# Designing a minibinder for an N-acetyltransferase domain

The target is an N-acetyltransferase domain-containing protein from Gammaproteobacteria, possibly just one domain of it: MPWPYPTDGALTYLRDNALPAMARGEEWHWSIRLKSAPGQLIGNISLMNEQDNNRGFWLAPKWQGQGLMSEASAAVTEYWFKPLGRSVLRVPKAALNVGSRKLSQRTGMRLIGTDEGDFVSGRLPREIWEITREEWLQQR

The starting binder has 65 residues: MERKIYVYQVNKGKKNLKEMVEFFKDLVKLFKEELEKSKKLSPGIEKEIDEFMEELDEKRKKADR

Predicted structure:
Amino acid sequence: MPWPYPTDGALTYLRDNALPAMARGEEWHWSIRLKSAPGQLIGNISLMNEQDNNRGFWLAPKWQGQGLMSEASAAVTEYWFKPLGRSVLRVPKAALNVGSRKLSQRTGMRLIGTDEGDFVSGRLPREIWEITREEWLQQR
Amino acid sequence: MERKIYVYQVNKGKKNLKEMVEFFKDLVKLFKEELEKSKKLSPGIEKEIDEFMEELDEKRKKADR
Repeated sequence: MPWPYPTDGALTYLRDNALPAMARGEEWHWSIRLKSAPGQLIGNISLMNEQDNNRGFWLAPKWQGQGLMSEASAAVTEYWFKPLGRSVLRVPKAALNVGSRKLSQRTGMRLIGTDEGDFVSGRLPREIWEITREEWLQQR
Repeated sequence: MERKIYVYQVNKGKKNLKEMVEFFKDLVKLFKEELEKSKKLSPGIEKEIDEFMEELDEKRKKADR
């Protein structure tokens, strides 16, 4: 589920795509919770077998900008490369999402292309970012 | 770190739908709360949320068998 925001499109994705794919074992989800209040969900990370869209994440706005998604994504990315044995991780970014782009750069991903993609806000330029298993292992 | 998080894999090692349904219910509730805070929860979106929550409840009933 792409950031930035819950909208009608996000609900449709959860109902029509994510839930069925998870039930088929083709999509994996992690809940993100505070250690101080573990009953409170604050966001999620997903992995999926889609071309050019292998990882999505969302945090409630109150918790954004504090490094929590970087902390959360490390374990999930390991699951993609090790238990799932995948060779490459690719994620799309809306071209205007500077914060998501900076996170991709800091975690060692490379911009490999652009196209147009359907986002909740409409059809926009989309960047495709990639990190290979070898690149990820070298950062460890 | 001022705060640390838990990152729990939903339905890890499980064969039933119960944990998955509870996760999606929690996520949709959080989504609704954020729409309310931002004044973006329209009657149409609320109806879709209610319908999805009913669908999840039915799946949970079947999982409980």

The binder's strand pairs with the target strand running from Trp28 to Leu34. Its two helices cover a neighboring target surface that includes Leu11, Leu14, Leu19, Met22, Leu41 and Trp58. Every structure and effect described here is computed, and none comes from a binding measurement.

Each step makes replacements in the binder and compares the result with the parent sequence, the best design up to that point.

## The first helix and the strand

Q: Binder Leu17 has no lasting hold on the target, while Phe31 rests on target Pro6 and Ala10. What do p.Leu17Ile and p.Phe31Met do?

A: They are expected to make little difference, so the parent sequence stays. Ile17 remains uninvolved, and Met31 meets target Ala10 and Leu14. A flexible hydrophobic chain can apparently stand in for the ring.

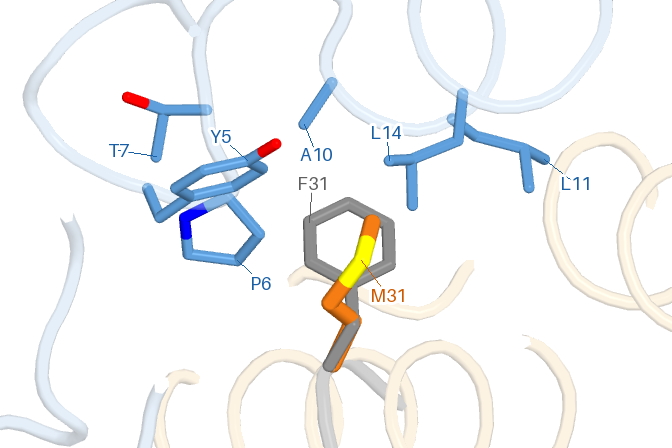
The p.Phe31Met replacement near target Pro6, Ala10 and Leu14, with the old side chain gray, the new one orange and target residues blue. In every panel, a dashed line is a polar contact in that particular model; the text goes by what most predictions agree on, which may be fewer bonds.

Q: Binder Glu2 makes no regular contact. Gln9 lies against target Trp30 and Tyr79, hydrogen-bonding to the latter. How do p.Glu2Ser and p.Gln9Phe fare?

A: The pair is expected to help and enters the parent sequence. Ser2 hydrogen-bonds to target Glu71 and, through backbone, to Lys35. Phe9 gives up the hydrogen bond but adds target Trp28 to its aromatic neighbors. Either aromatic packing or removing a negative charge near Glu71 could explain the gain.

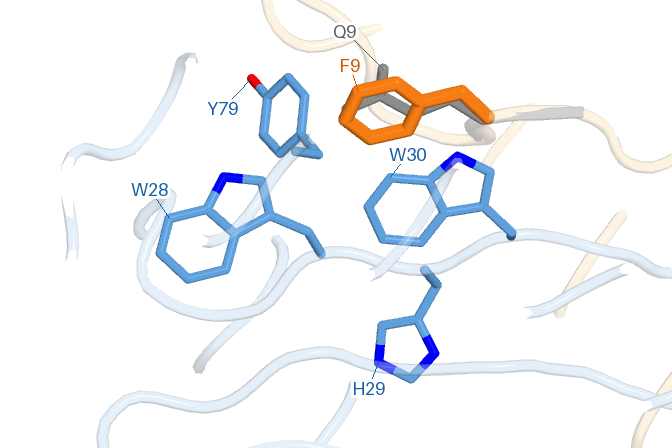
The p.Gln9Phe replacement among target Trp28, Trp30 and Tyr79.

Q: Binder Phe9 now touches target Trp28, Trp30 and Tyr79, and Met20 touches target Met22 and Ala23. What follows from p.Phe9Asn with p.Met20Leu?

A: This is expected to hurt, and both are dropped. Asn9 reaches only target Trp30, while Leu20 exchanges target Ala23 for Leu19. With both positions altered, the cause is uncertain.

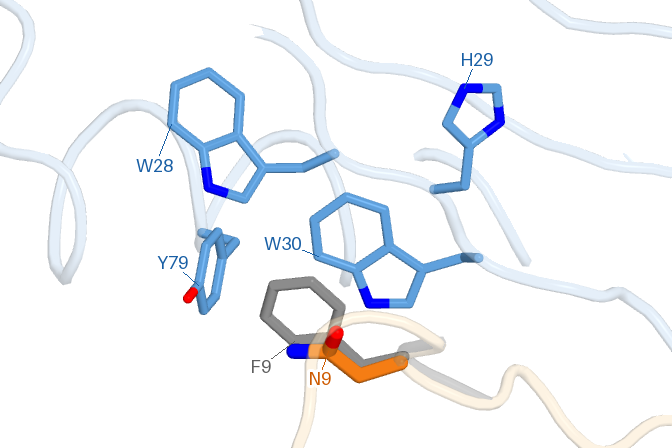
The p.Phe9Asn replacement beside target Trp28, Trp30 and Tyr79.

Q: Binder Phe23 covers target His29, Ser31 and Asn44, and Phe31 currently meets target Pro6, Leu14 and Trp58. What about p.Phe23Ser and p.Phe31His?

A: Together they are expected to hurt and are discarded. Ser23 only grazes the target. His31 hydrogen-bonds to target Tyr5 and touches Thr7, Ala10 and Trp58, but leaves Pro6 and Leu14. The new bond probably cannot repay the hydrophobic contact lost at these positions.

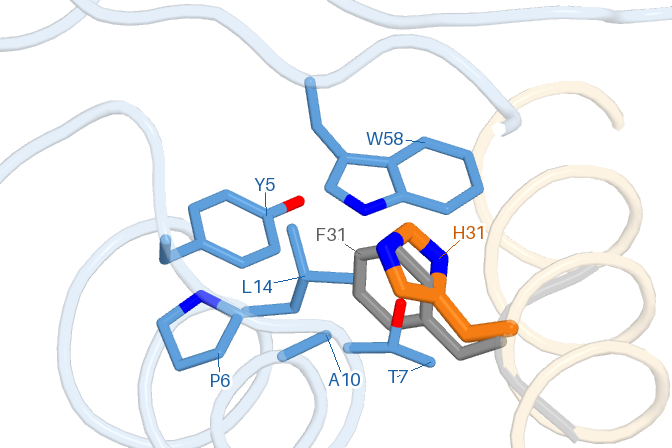
The p.Phe31His replacement near target Tyr5, Pro6, Leu14 and Trp58.

Q: Suppose p.Phe9Asn, at the target's aromatic cluster, comes with p.Leu17Ile, away from the interface. What happens?

A: No real change is expected, and the parent sequence stands. Asn9 again touches only target Trp30, and Ile17 makes no lasting contact. The ring therefore seems dispensable, which points toward Leu20, or its combination with Asn9, as the earlier problem.

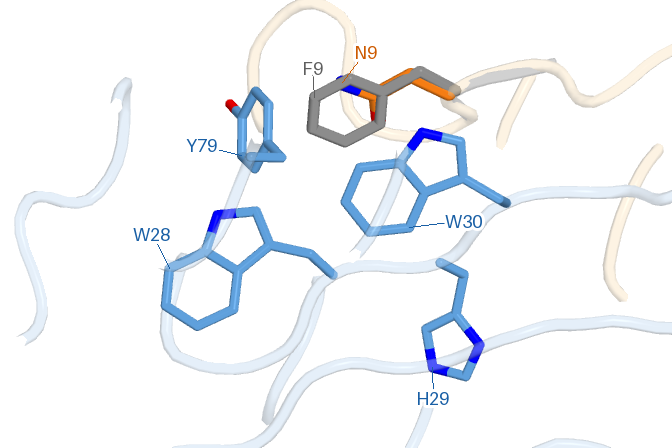
The p.Phe9Asn replacement with target Trp28, His29, Trp30 and Tyr79.

## The strand and its following loop

Q: Binder Tyr6 pairs its backbone with target Arg33, and Phe9 sits by the target's aromatic rings. What do p.Tyr6Pro and p.Phe9Asp bring?

A: They are expected to hurt badly and are not kept. Pro6 touches target Arg33, Leu34 and Lys35, but the backbone bond disappears, as do the bonds from binder Ser2. Proline lacks an amide hydrogen and probably disrupts strand pairing. Asp9, touching only target Trp30, may add a cost by placing charge there.

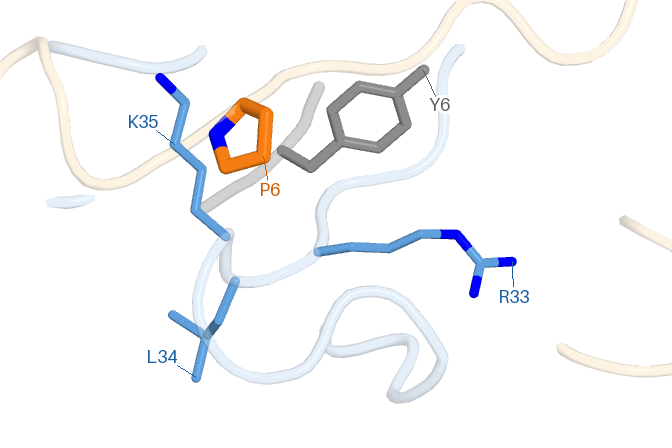
The p.Tyr6Pro replacement alongside target Arg33, Leu34 and Lys35.

Q: Binder Val10 nestles against target Met22, His29 and Trp30, bonding backbone to backbone with His29. Ile45 brushes target Asp8 and Leu11. How do p.Val10Ala and p.Ile45Val compare?

A: The shorter pair is expected to hurt, leaving the parent sequence in place. Ala10 keeps the backbone bond but loses target Met22 and Trp30, while Val45 just skims target Asp8. Since Ile45 had little contact to lose, an underfilled position 10 is the likelier cause.

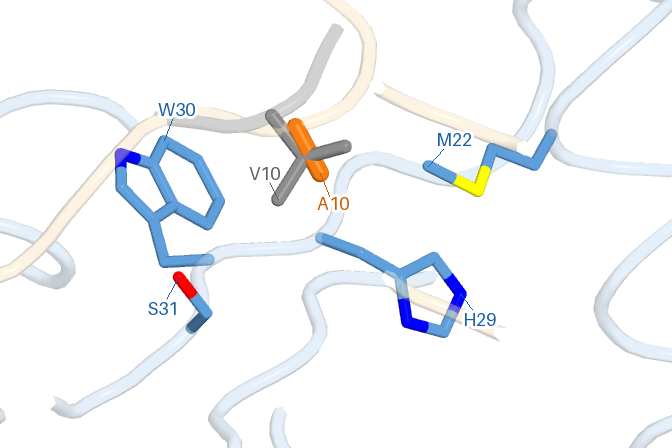
The p.Val10Ala replacement near target Met22, His29 and Trp30.

Q: Binder Arg3 only skims target Lys35, while Val10 sits between target Met22 and the strand. What comes of p.Arg3Met with p.Val10Glu?

A: These are expected to hurt and are set aside. Met3 makes a backbone hydrogen bond to target Glu71. Glu10 keeps target His29 and Trp30 and hydrogen-bonds to Ser31, but loses Met22. A charged group may suit this partly hydrophobic spot poorly.

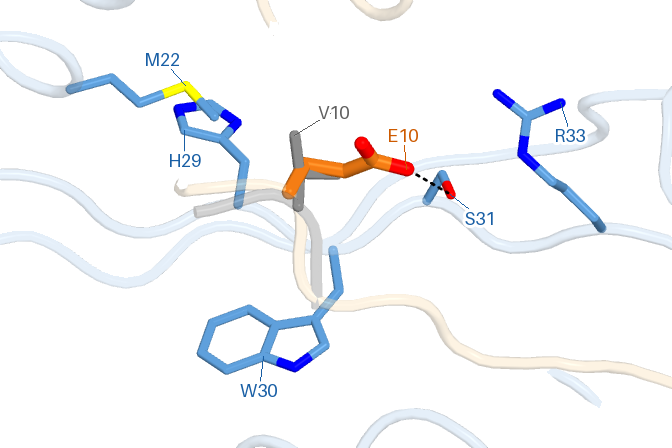
The p.Val10Glu replacement near target Met22, His29, Trp30 and Ser31.

Q: Next to Val10, binder Asn11 touches target Met22 and hydrogen-bonds to the backbone of Glu27 and His29. What is the effect of p.Val10Asn and p.Asn11Gln?

A: The combination is expected to hurt and is rejected. Gln11 preserves those contacts and adds target Trp28. Asn10 hydrogen-bonds to target His29 and Ser31 but leaves Met22 and Trp30. Every alternative to Val10 loses Met22, suggesting that this nonpolar contact matters, although each comes with a second replacement.

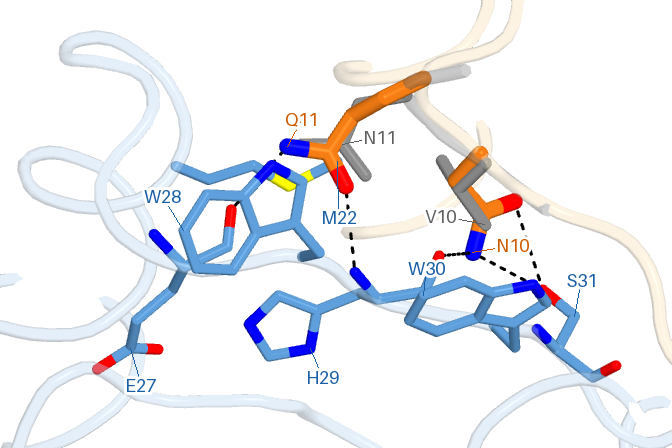
The p.Val10Asn and p.Asn11Gln replacements near target Met22 and Glu27 through Ser31.

## The helical face and the aromatic cluster

Q: Binder Phe24 contacts target Leu14, Ala18, Leu19 and Met22, whereas Glu48 lightly brushes target Leu11, Thr12 and Arg15. Where do p.Phe24Leu and p.Glu48His lead?

A: They are expected to help, and both join the parent sequence. Leu24 retains only target Leu19, though binder Phe23 and Asn11 gain contacts with target Met22. His48 settles against target Leu11, Thr12 and Arg15 and hydrogen-bonds to Asp8. Histidine may suit that acidic neighbor better than glutamate does, or the smaller Leu24 may let the helix seat differently.

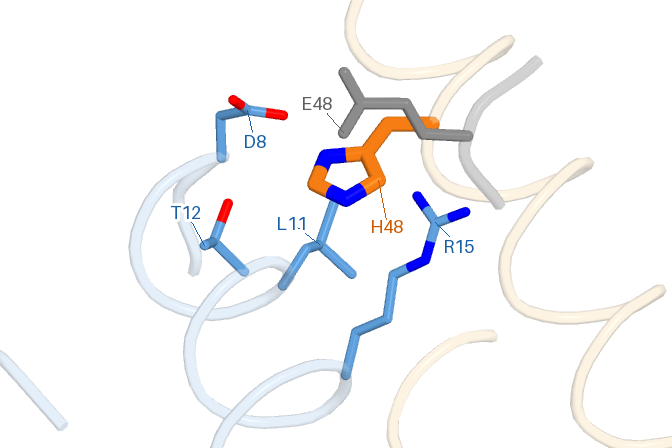
The p.Glu48His replacement near target Asp8, Leu11, Thr12 and Arg15.

Q: Binder Phe9 meets the target's aromatic cluster, and His48 bonds to target Asp8. What if p.Phe9Gln and p.His48Glu restore the starting residues?

A: Reverting is expected to hurt, so the parent sequence holds. Gln9 keeps target Trp30 and Tyr79 but loses Trp28, and Glu48 merely grazes target Leu11. Because position 9 tolerated asparagine, losing His48 is the more plausible cause.

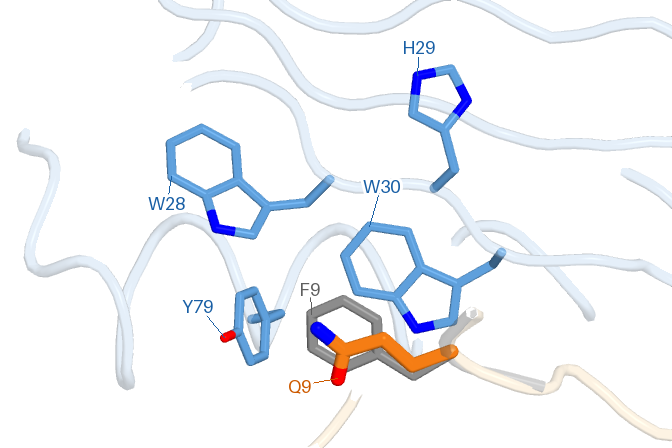
The p.Phe9Gln replacement beside target Trp28, Trp30 and Tyr79.

Q: With Phe9 on target Trp28, Trp30 and Tyr79, and Met20 on target Met22 and Ala23, what do p.Phe9Gly and p.Met20Ile do?

A: They are expected neither to help nor to hurt, and are not adopted. Gly9 hardly reaches the target, and Ile20 keeps only target Met22. Binder Lys12 picks up target Tyr79, perhaps compensating, but the contacts do not fully explain this tolerance.

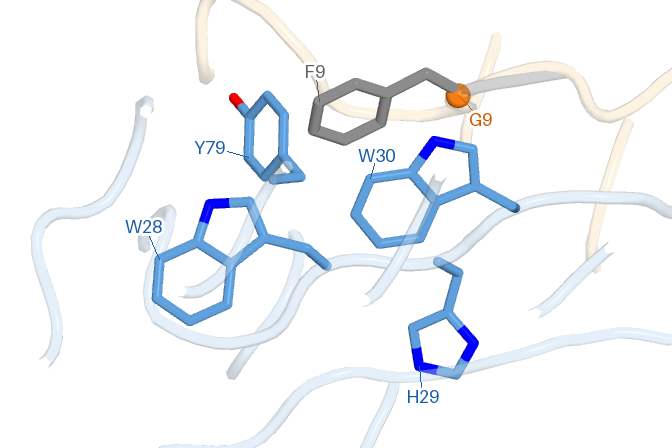
The p.Phe9Gly replacement near target Trp28, Trp30 and Tyr79.

## The start of the strand

Q: Binder Ile5 fits among target Ile32, Leu68 and Ala72, and Ile45 now touches target Asp8. How do p.Ile5Tyr and p.Ile45Leu turn out?

A: They are expected to hurt and go no further. Tyr5 hydrogen-bonds to target Glu71 but loses Ala72, and neighboring binder Lys4 loses target Gln66 and Leu68. Leu45 adds target Leu11, which binder His48 gives up. Tyrosine may be too bulky for its niche, though Leu45 could also contribute.

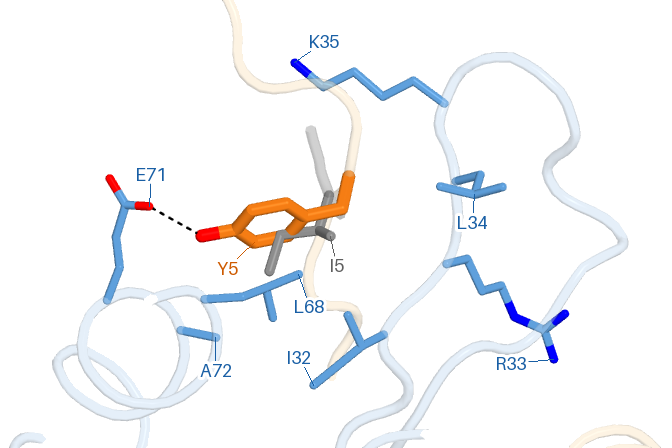
The p.Ile5Tyr replacement among target Ile32, Leu68, Glu71 and Ala72.

Q: Binder Tyr6 pairs with target Arg33 and leans on Lys35. Asn11 bonds to the target backbone at Met22, Glu27 and His29. What results from p.Tyr6His and p.Asn11Asp?

A: This pair is expected to hurt and is left behind. His6 preserves tyrosine's contacts, but Asp11 loses its hold on the target. The likely reason is that asparagine's amide can donate hydrogen bonds to backbone carbonyls, whereas aspartate's carboxylate cannot.

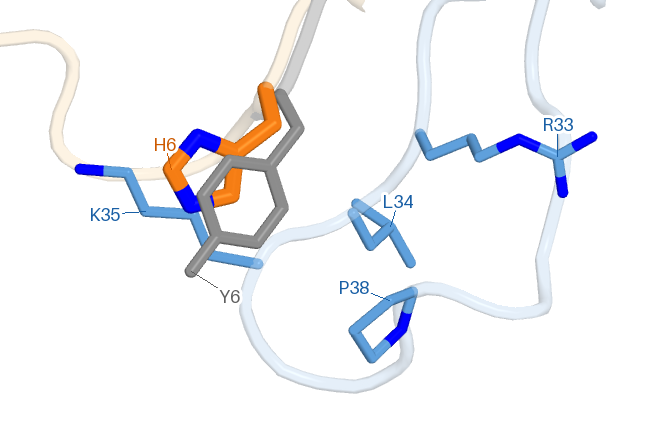
The p.Tyr6His replacement alongside target Arg33, Lys35 and Pro38.

Q: Binder Ile5 occupies its niche by target Ile32, Leu68 and Ala72, while Glu46 has no regular partner. What of p.Ile5Val with p.Glu46Lys?

A: The expected effect is negligible, and the parent sequence remains. Val5 keeps target Ile32 and Leu68, trading Ala72 for Arg33, and Lys46 stays out of contact. A compact, branched hydrophobic residue seems sufficient at position 5.

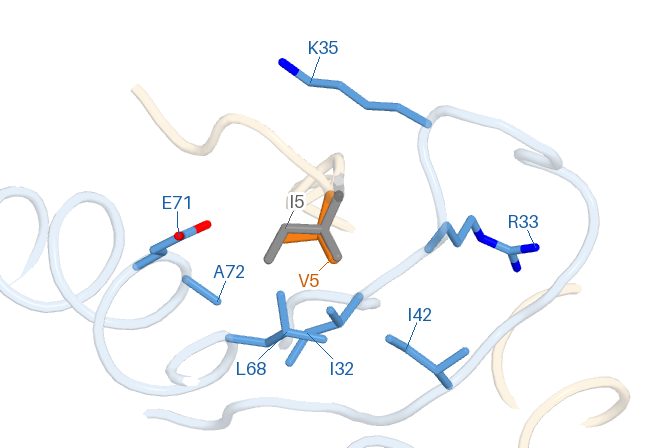
The p.Ile5Val replacement among target Ile32, Arg33, Leu68 and Ala72.

## Along the first helix

Q: Binder Phe31 spans target Pro6, Leu14 and Trp58, and Lys40 brushes target Tyr5. What do p.Phe31Val and p.Lys40Phe change?

A: They are expected to hurt, and neither is retained. Val31 keeps target Pro6 and Trp58 but misses Leu14, while Phe40 meets target Val120. Histidine at position 31 also missed Leu14 and the tolerated methionine reached it, so hydrophobic reach may matter, although Phe40 could share the responsibility.

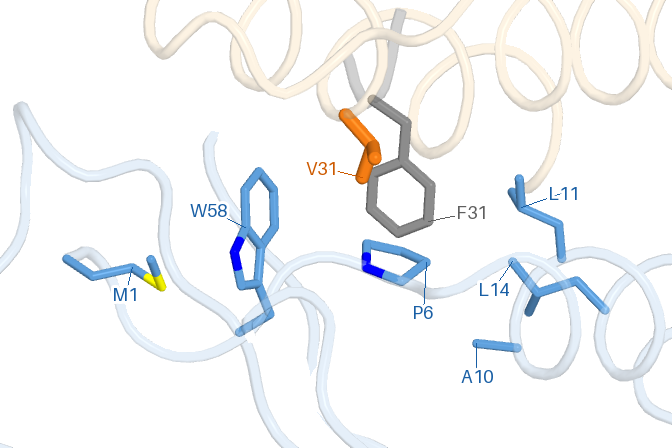
The p.Phe31Val replacement near target Pro6, Leu14 and Trp58.

Q: Binder Tyr6 lies along target Arg33 and Lys35, and Leu24 touches target Leu19. How do p.Tyr6Arg and p.Leu24Ile fare?

A: Little change is expected, so the parent sequence is unaltered. Arg6 loses target Lys35 but preserves the backbone bond to Arg33, and Ile24 makes only glancing contacts. Position 6 appears to depend more on its backbone than on its side chain.

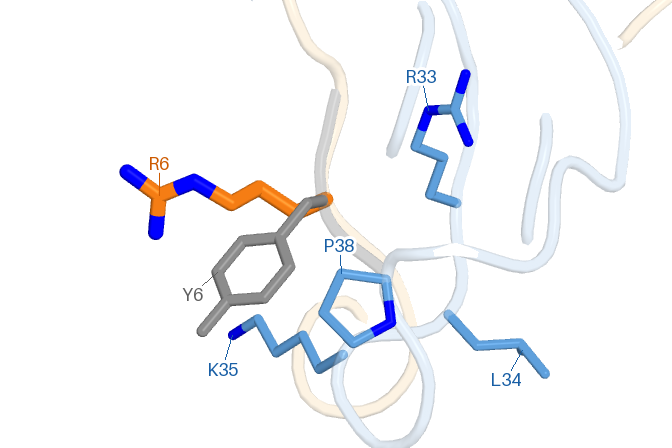
The p.Tyr6Arg replacement alongside target Arg33, Lys35 and Pro38.

Q: Binder Leu30 sits among target Leu41, Ile42, Trp58 and Ala60, while Leu56 skims target Leu19. What happens with p.Leu30Tyr and p.Leu56Val?

A: They are expected to hurt substantially and are dropped. Tyr30 keeps only target Trp58, Val56 loses contact, and binder Val10 slips from target Met22. Leu56 had little contact to begin with, so the likelier explanation is that tyrosine cannot fit leucine's pocket and displaces the helix.

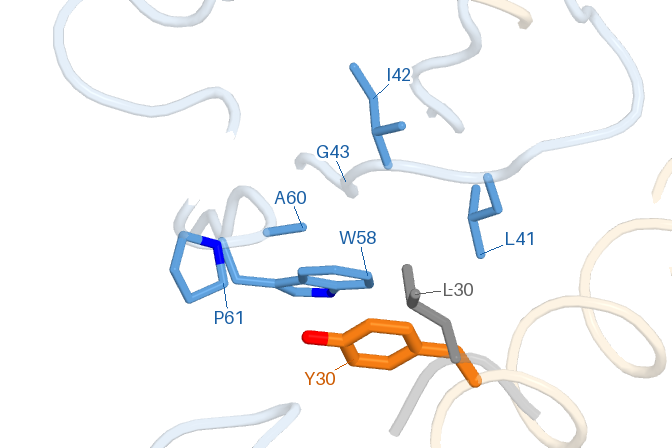
The p.Leu30Tyr replacement near target Leu41, Ile42, Trp58 and Ala60.

## What this target wants

The best design carries p.Glu2Ser, p.Gln9Phe, p.Phe24Leu and p.Glu48His. It is expected to improve on the start, and its interface is predicted with confidence: MSRKIYVYFVNKGKKNLKEMVEFLKDLVKLFKEELEKSKKLSPGIEKHIDEFMEELDEKRKKADR

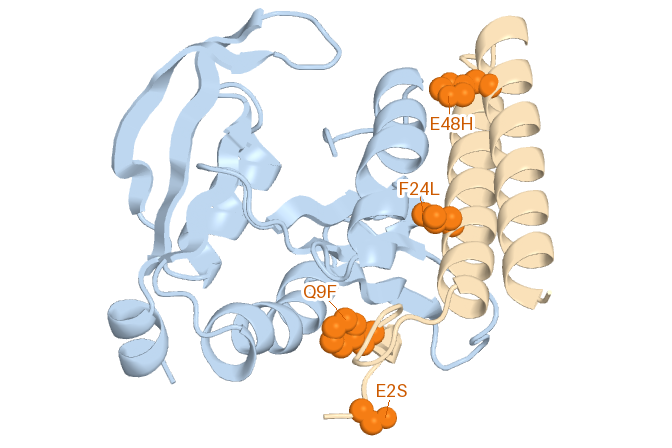
The final complex, with the target pale blue, the binder pale orange and side chains that differ from the start as orange spheres.

The predictions favor uninterrupted backbone pairing from binder positions 4, 6, 8 and 10 to target Lys35, Arg33, Ser31 and His29. Along this stretch they prefer isoleucine or valine at 5, valine at 10 against target Met22, and an amide at 11. Position 9 is permissive, although the best design has phenylalanine there.

On the binder's helices, they favor leucine at 30 beside target Leu41 and Trp58, a large hydrophobic residue at 31, and probably phenylalanine at 23. Leucine or isoleucine suits 24, and histidine at 48 offers a hydrogen bond to target Asp8.

Because the replacements come in pairs, these assignments are inferences. The predictions argue most strongly against proline at binder position 6 and tyrosine at 30, and also discourage tyrosine at 5, smaller or polar residues at 10, and aspartate at 11.